Target, the RimK-like ATPgrasp N-terminal domain-containing protein from a Candidatus Bathyarchaeota archaeon: MNYKYAVCAQPLIGHIATYKAFFGKCDSNDEKVNEISKKVYETFKIPICKLHMQHVDGETYLCGLQHLTLEEISPSDISAISSHISAILGRGEFN

Starting nanobody binder, numbered sequentially along its chain: DVQLVESGGGLVQPGGSLRLSCAASESPIRLFPMAWYRQGPGEQRELVAVIYVLGSARYADSVKGRFTISRDNAKNMVYLLMSNLRPEDTAVYYCNRGPDGPWGQGTQVTVSS

Backbone model:
């Protein structure tokens, strides 16, 4: 599913970005994005989701949290998920 | 599908206060940003305030310091406390659950002496 953020968070020109988050981590070098991702996981206990964030005036805000569909999960995402599950359960990796 | 019902509007004197409420039903709001918009006569709808998923809020410059947005996720409610109201705040106020949430029907606020 794709979000359109124009309705919710456009008081001014701002950037809205979407990140896949797994166990509180996004594929991003942005410290603010990863801090929010960690807080989402700690607060909501949702280990696999899509996060929509607005970047405005040097700040970053969580605008949305959405389930990932199977079609949105890439092979590299599956590897990351499998590695985390394997570490938790002590089982081998998935391919 | 979420349903949104705004209430709390009315006629108020300049300098007065009102608290608007947005009751959401059929779906929880806790994982969505919530916003108030307003539309004055002959004007386009404009963002007034937004409260993000994690509780931070932003305001239009015209209302900053006078309006406060808040949410109660347990009651599925959003509020807009409006203080020191001015005639230019006259508008229909709408609640919205973003990013692709529906609009409510709106509640009229009229600031006039």
């Amino acid at each position: 599913m794709n979000y359109k953020y124009a309705v919710c968070a456009q008081p001014l020109i701002g950037h809205i970005a979407t990140y896949k988050a797994f166990f509180g981590k996004c594929d991003s070098n942005d410290e603010k994005v990863n801090e929010i991702s960690k807080k989402v996981y700690e607060t909501f206990k949702i280990p696999i989701c899509k996060l929509h964030m607005q970047h405005v005036d040097g700040e970053t805000y969580l605008c949305g949290l959405q389930h990932l569909t199977l079609e949105e999960i890439s092979p590299s995402d599956i590897s990351a998920i499998s590695s985390h599950i394997s570490a938790i359960l002590g089982r081998g990796e998935f391919n | 599908d979420v349903q949104l019902v705004e209430s709390g509007g009315g006629l108020v004197q300049p300098g007065g206060s009102l608290r608007l409420s947005c009751a959401a039903s059929e779906s929880p709001i806790r994982l969505f940003p919530m916003a108030w918009y307003r539309q004055g006569p002959g004007e386009q709808r404009e963002l007034v305030a937004v409260i993000y998923v994690l509780g931070s809020a932003r305001y239009a410059d015209s209302v900053k310091g006078r309006f406060t947005i808040s949410r109660d996720n347990a009651k599925n409610m959003v509020y807009l406390l409006m203080s020191n109201l001015r005639p230019e705040d006259t508008a229909v106020y709408y609640c919205n659950r973003g990013p692709d949430g529906p609009w409510g029907q709106g509640t009229q606020v009229t600031v006039s002496s």

All structures and binding effects here come from computed models of the complex, not from measurements.

## Trial 1: Two prolines

What does P33F/P99L do in CDR1 and CDR3?

Prediction: The modelled interaction gets stronger, and this design becomes the parent, the basis for further mutations. Binder Pro33 lay against target Cys8 and Cys63, while Pro99 only grazed the surface. In a shifted pose, Phe33 meets target Ile13, Ile16 and Cys63, forming a backbone hydrogen bond with the last, and Leu99 reaches target Ile16 and His52. Either mutation could be responsible.

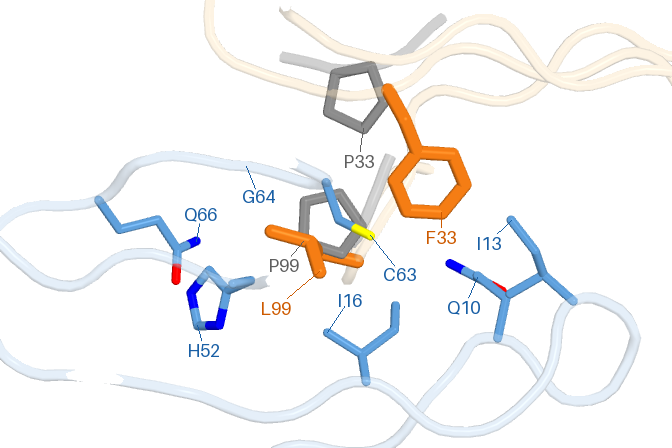
P33F/P99L near target Ile13, Ile16, His52 and Cys63, with old side chains gray, new ones orange and target residues blue. The close-ups each come from a single predicted structure, whose polar contacts are dashed; the text counts only contacts that most of the models share.

## Trial 2: All three loops

How does F33A/A57T/L99R fare?

Prediction: The modelled interaction holds steady, and the parent stays. Binder Ala33 loses target Ile13 and Ile16 but keeps the backbone bond to Cys63. Arg99 trades target His52 for packing and a hydrogen bond at Gln10, which may compensate. Binder position 57 makes no lasting contact either way.

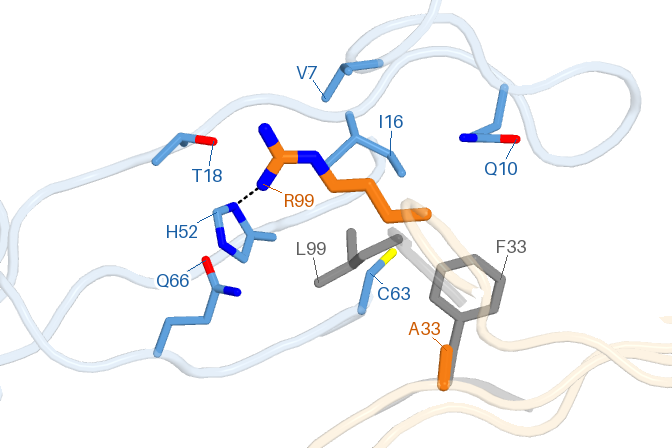
F33A/L99R near target Gln10, Ile16 and Cys63.

## Trial 3: A hydroxyl and a charge

What comes of F32Y/N96R in CDR1 and CDR3?

Prediction: Little changes in modelled strength, so neither mutation is kept. Binder Phe32 rested on target Gln66, whereas Tyr32 only brushes target Cys63. Neither Asn96 nor Arg96 steadily engages the target.

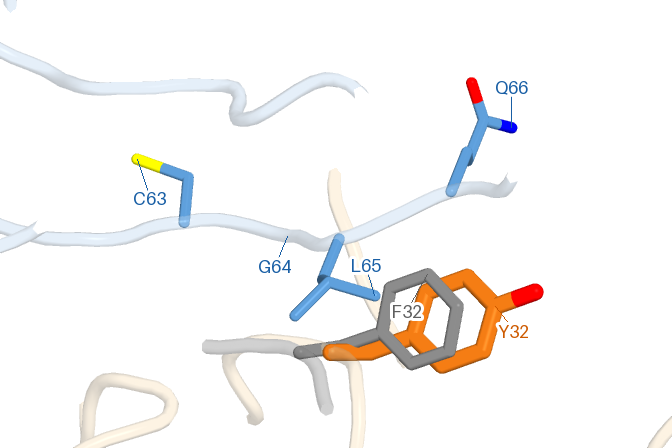
F32Y beside target Cys63 and Gln66.

## Trial 4: An isomer and a proline

How does L31I/R97P, in CDR1 and CDR3, compare?

Prediction: The modelled interaction is about as strong, and the parent stands. Although the pose shifts, binder Ile31 preserves leucine's contacts with target Phe44 and Leu65, including the backbone bond to Leu65, as suits a similar hydrophobic residue. Arg97 had no stable partner, and Pro97 merely skims target Met1 and Tyr5.

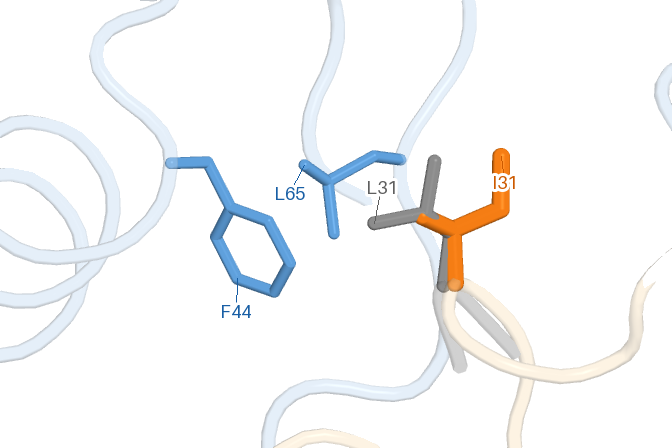
L31I beside target Phe44 and Leu65.

## Trial 5: Positions 32, 33 and 50

What happens with F32D/F33G/V50P in CDR1 and CDR2?

Prediction: Modelled strength stays level, leaving the parent in place. As the binder repositions, residue 32 moves from target Gln66 to Tyr5, and residue 50 from target Ile13 to Leu12. Gly33 loses the ring's packing but retains the backbone bond to target Cys63, which needs no side chain. A salt bridge from binder Arg58 to target Asp57 may offset the loss.

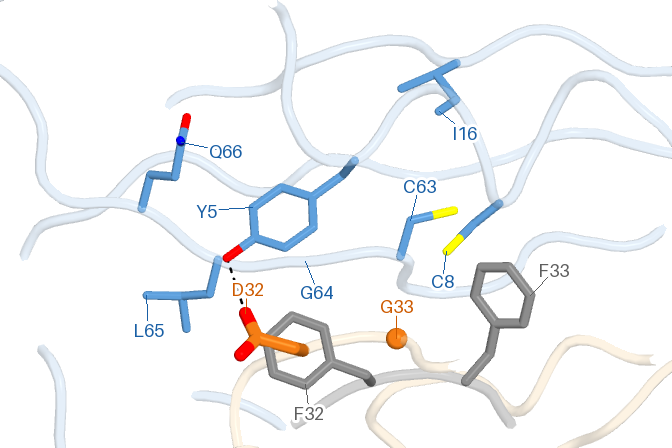
F32D/F33G near target Tyr5, Cys63 and Gln66.

## Trial 6: Positions 31, 54 and 56

What follows from L31P/L54M/S56L in CDR1 and CDR2?

Prediction: The modelled interaction gets much weaker, and the mutations are dropped. In the parent, Leu31 bonds to the backbone of target Leu65, Leu54 touches target Leu62, and Ser56 touches target Tyr61. The variant cannot be placed reliably. Proline lacks an amide hydrogen and could disrupt the backbone pairing, though the other mutations may contribute.

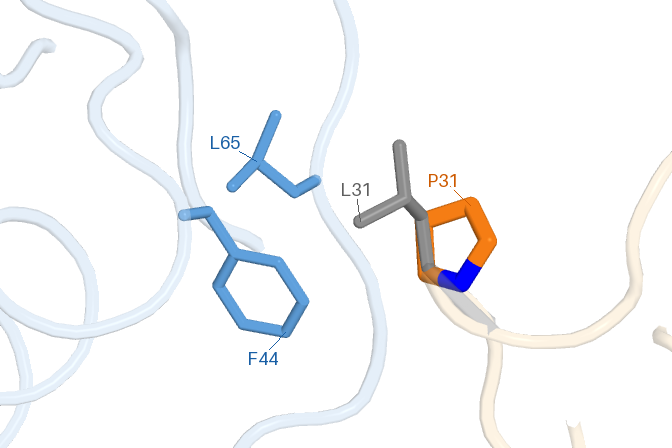
L31P, overlaid on the parent's pose, beside target Phe44 and Leu65.

## Trial 7: Positions 31, 32 and 52

What does L31A/F32I/Y52E do in the same loops?

Prediction: It greatly weakens the modelled interaction, so the parent remains. Binder Tyr52 had hydrogen-bonded to target Gln54 and lain against Tyr61, Leu62 and Cys63. No trustworthy pose emerges for the variant. Burying a charge there may be costly, as may shrinking binder Leu31 beside target Phe44.

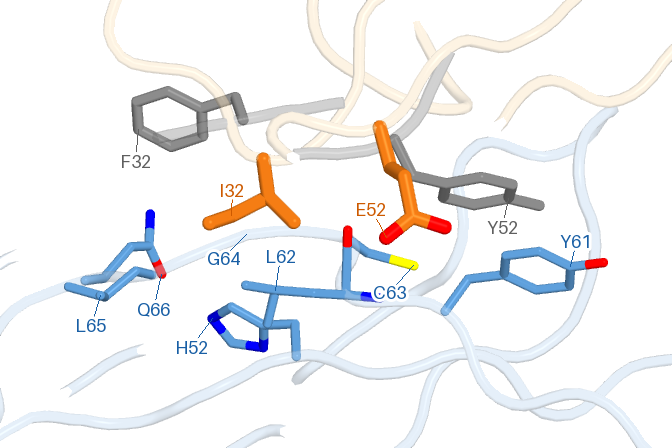
F32I/Y52E, overlaid on the parent's pose, near target Tyr61, Cys63 and Gln66.

## Trial 8: Positions 33, 53 and 99

How does F33Q/V53I/L99R, spanning all three loops, turn out?

Prediction: The modelled interaction weakens, and the variant is set aside. The pose moves, and binder Ile53 adds target Gly64 to valine's contacts. However, Gln33 loses target Ile13, Ile16 and the Cys63 backbone bond, while Arg99 leaves target Ile16 and His52. The lost bond may matter, since the tolerated Ala33 and Gly33 variants kept it.

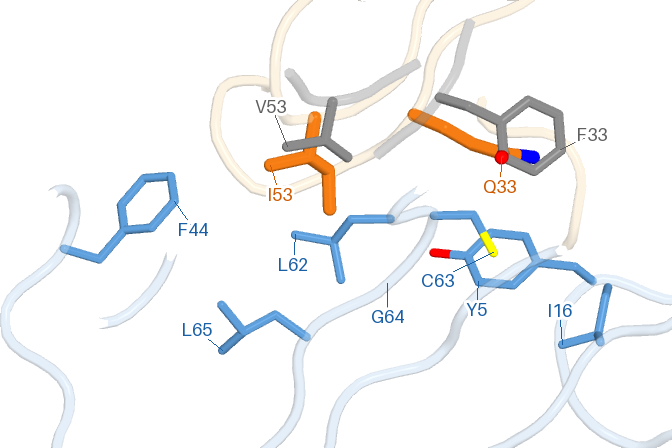
F33Q/V53I near target Phe44, Leu62, Cys63 and Gly64.

## Trial 9: Two acidic residues

What is the effect of Y52D/D100E in CDR2 and CDR3?

Prediction: A far weaker modelled interaction results, and the parent is retained. The variant's placement is uncertain. Binder Asp100 had only grazed target Gln66, so replacing the well-packed Tyr52 ring with a short, charged group is the likelier cause.

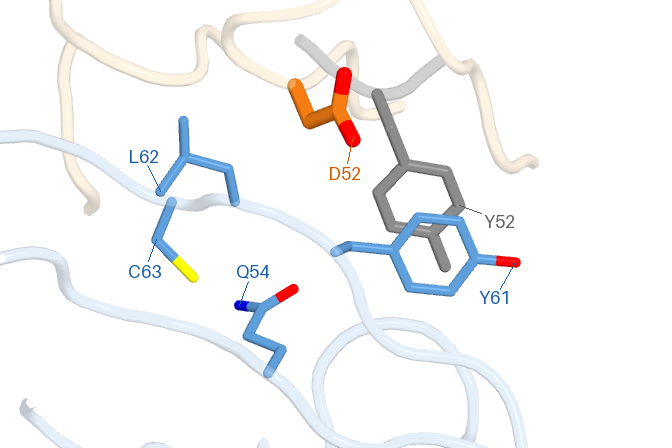
Y52D near target Gln54, Tyr61, Leu62 and Cys63.

## Trial 10: The hydroxyl at 52

What does Y52F do alone?

Prediction: The modelled interaction is essentially unchanged, and the parent keeps Tyr52. Phe52 cannot hydrogen-bond to target Gln54, but still sits against it and target Tyr61, Leu62 and Cys63, adding Ile13. The ring appears to matter more than its hydroxyl.

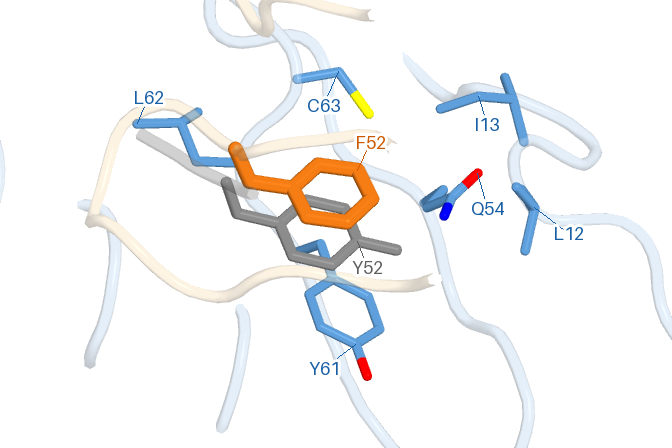
Y52F among target Ile13, Gln54 and Tyr61.

## Trial 11: A ring at 54

What does L54F do in CDR2?

Prediction: It strengthens the modelled interaction and is carried into a new parent. Binder Leu54 touched only target Leu62. Phe54 keeps that contact and extends to Lys39, Val40, Thr43 and Phe44 on a target helix. The broader ring probably covers nonpolar surface between helix and strand that leucine could not fully span.

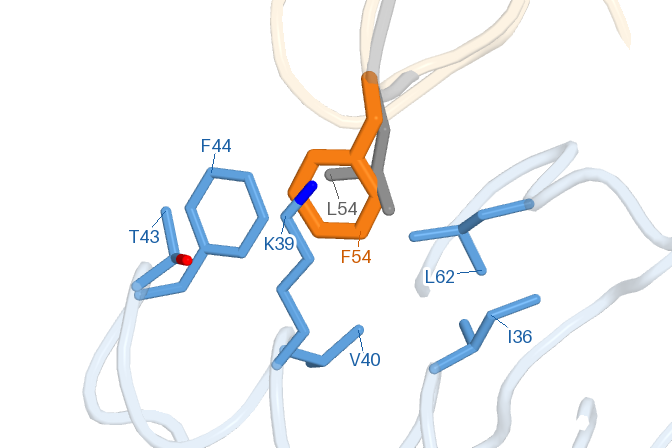
L54F among target Lys39, Val40, Thr43, Phe44 and Leu62.

## Trial 12: Within CDR1

How does R30S/L31W/F33Y compare?

Prediction: The modelled interaction gets stronger, and all three mutations enter the parent. Binder Trp31 retains leucine's contacts with target Phe44 and Leu65, backbone bond included, and adds Ile46, Gln66 and His67. Tyr33 holds target Ile13 and Cys63 but loses Ile16, while Ser30, like arginine, hardly reaches target Phe44. Tryptophan's wide face plausibly explains the gain, but it is not tested alone.

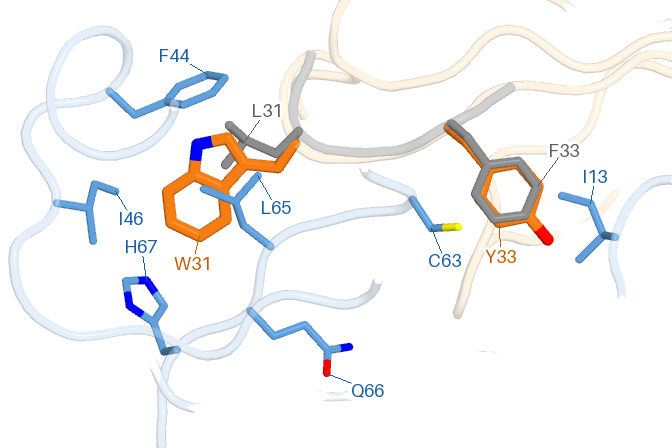
L31W/F33Y near target Ile13, Phe44, Ile46, Leu65 and His67.

## Trial 13: Histidine and serine

What comes of F54H/D100S in CDR2 and CDR3?

Prediction: The modelled interaction becomes much weaker, so both mutations are discarded. There is no dependable pose to inspect. Binder Asp100 had no lasting contact, which points toward position 54: polar histidine may be poorly suited to the patch around target Val40, Phe44 and Leu62.

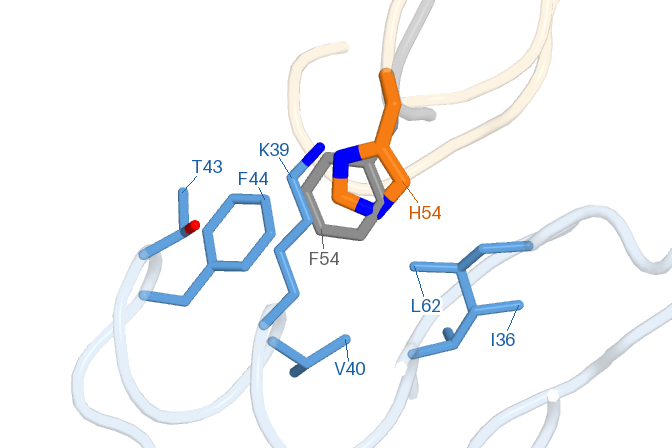
F54H, overlaid on the parent's pose, near target Val40, Phe44 and Leu62.

## Trial 14: Arginines and an alanine

What happens with S30R/Y33A/L99R in CDR1 and CDR3?

Prediction: The modelled interaction is weaker, and the parent stays. Binder Ala33 keeps its backbone bond but loses target Ile13, Arg99 leaves target His52 and Gly64 for Ala6, and Arg30 finds no steady partner. In the altered pose, binder Trp31 also loses target His67. Ala33 and Arg99 were tolerated in trial 2, so their effect may depend on the surrounding residues.

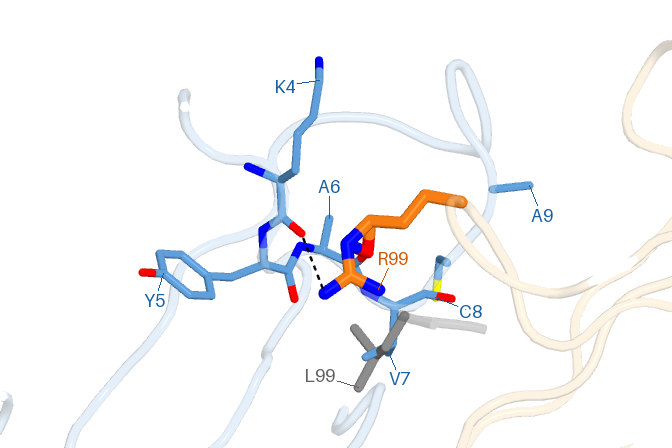
L99R near target Ala6, with the parent overlaid on the new pose.

## Trial 15: Leucine at 52

How does Y52L fare in CDR2?

Prediction: It weakens the modelled interaction and is not kept. Binder Leu52 still meets target Tyr61 and Cys63, but loses Ile13, Leu62 and the hydrogen bond to Gln54. Since phenylalanine managed without that bond, the ring's size and shape seem to supply something that hydrophobicity alone does not.

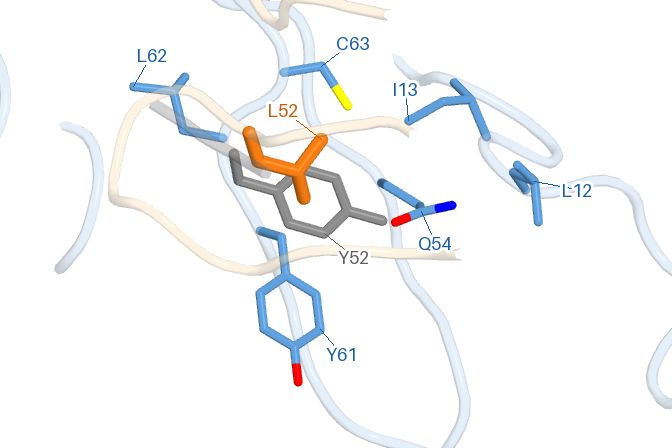
Y52L among target Ile13, Gln54, Tyr61 and Cys63.

## Trial 16: Positions 52 and 99

What follows from Y52F/L99D in CDR2 and CDR3?

Prediction: Modelled strength is much the same, and the parent stands. Binder Phe52 again preserves the ring's packing, while Asp99 loses target His52 and Gly64. Leu99 may contribute little here, or a regained salt bridge from binder Arg58 to target Asp57 may compensate.

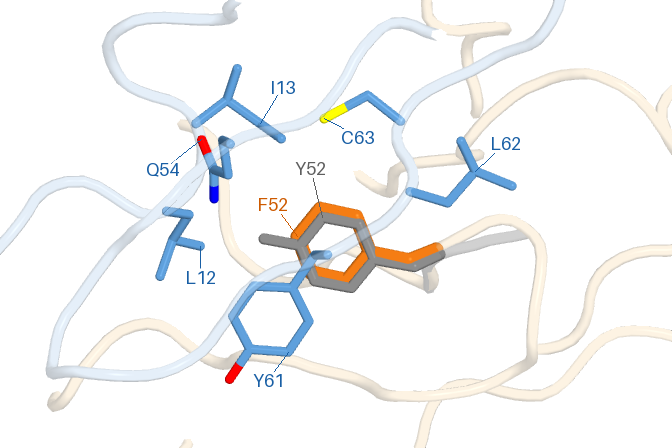
Y52F beside target Gln54, Tyr61, Leu62 and Cys63.

## The resulting design

Which design comes out best?

The trial 12 design carries R30S/L31W/P33Y/L54F/P99L relative to the start. Its modelled interaction is far stronger than the starting nanobody's, and its interface is predicted with confidence.

Final sequence: DVQLVESGGGLVQPGGSLRLSCAASESPISWFYMAWYRQGPGEQRELVAVIYVFGSARYADSVKGRFTISRDNAKNMVYLLMSNLRPEDTAVYYCNRGLDGPWGQGTQVTVSS

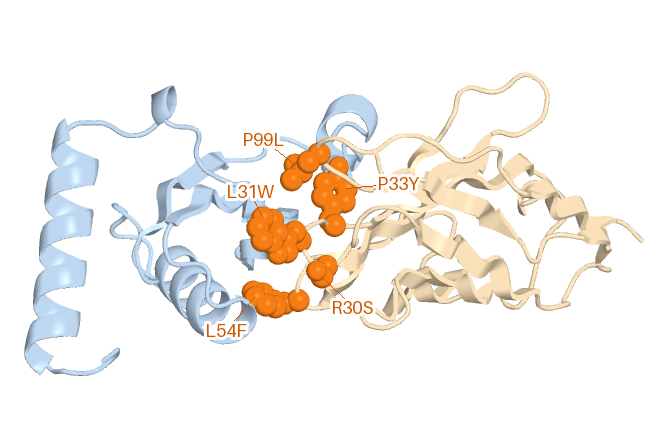
The final complex, with the target pale blue, the binder pale orange and side chains that differ from the start as orange spheres.

What does this target want from a binder?

The predictions favor backbone hydrogen bonds from binder positions 31, 33 and 53 to target strand residues Leu65, Cys63 and Leu62, respectively, surrounded by hydrophobic packing. The clearest side-chain preferences are phenylalanine at binder position 54, against the target helix, and tyrosine or phenylalanine at 52, beside target Tyr61. A large hydrophobic residue at 31 also looks favorable, although tryptophan arrived with other mutations. Binder positions 33 and 99 are more permissive, depending on context, with tyrosine and leucine in the best design.

The predictions disfavor leucine at 52. On the less certain evidence of combined mutations, they also argue against acidic residues at 52, histidine at 54, proline or alanine at 31, and changes that cost position 33 its backbone bond.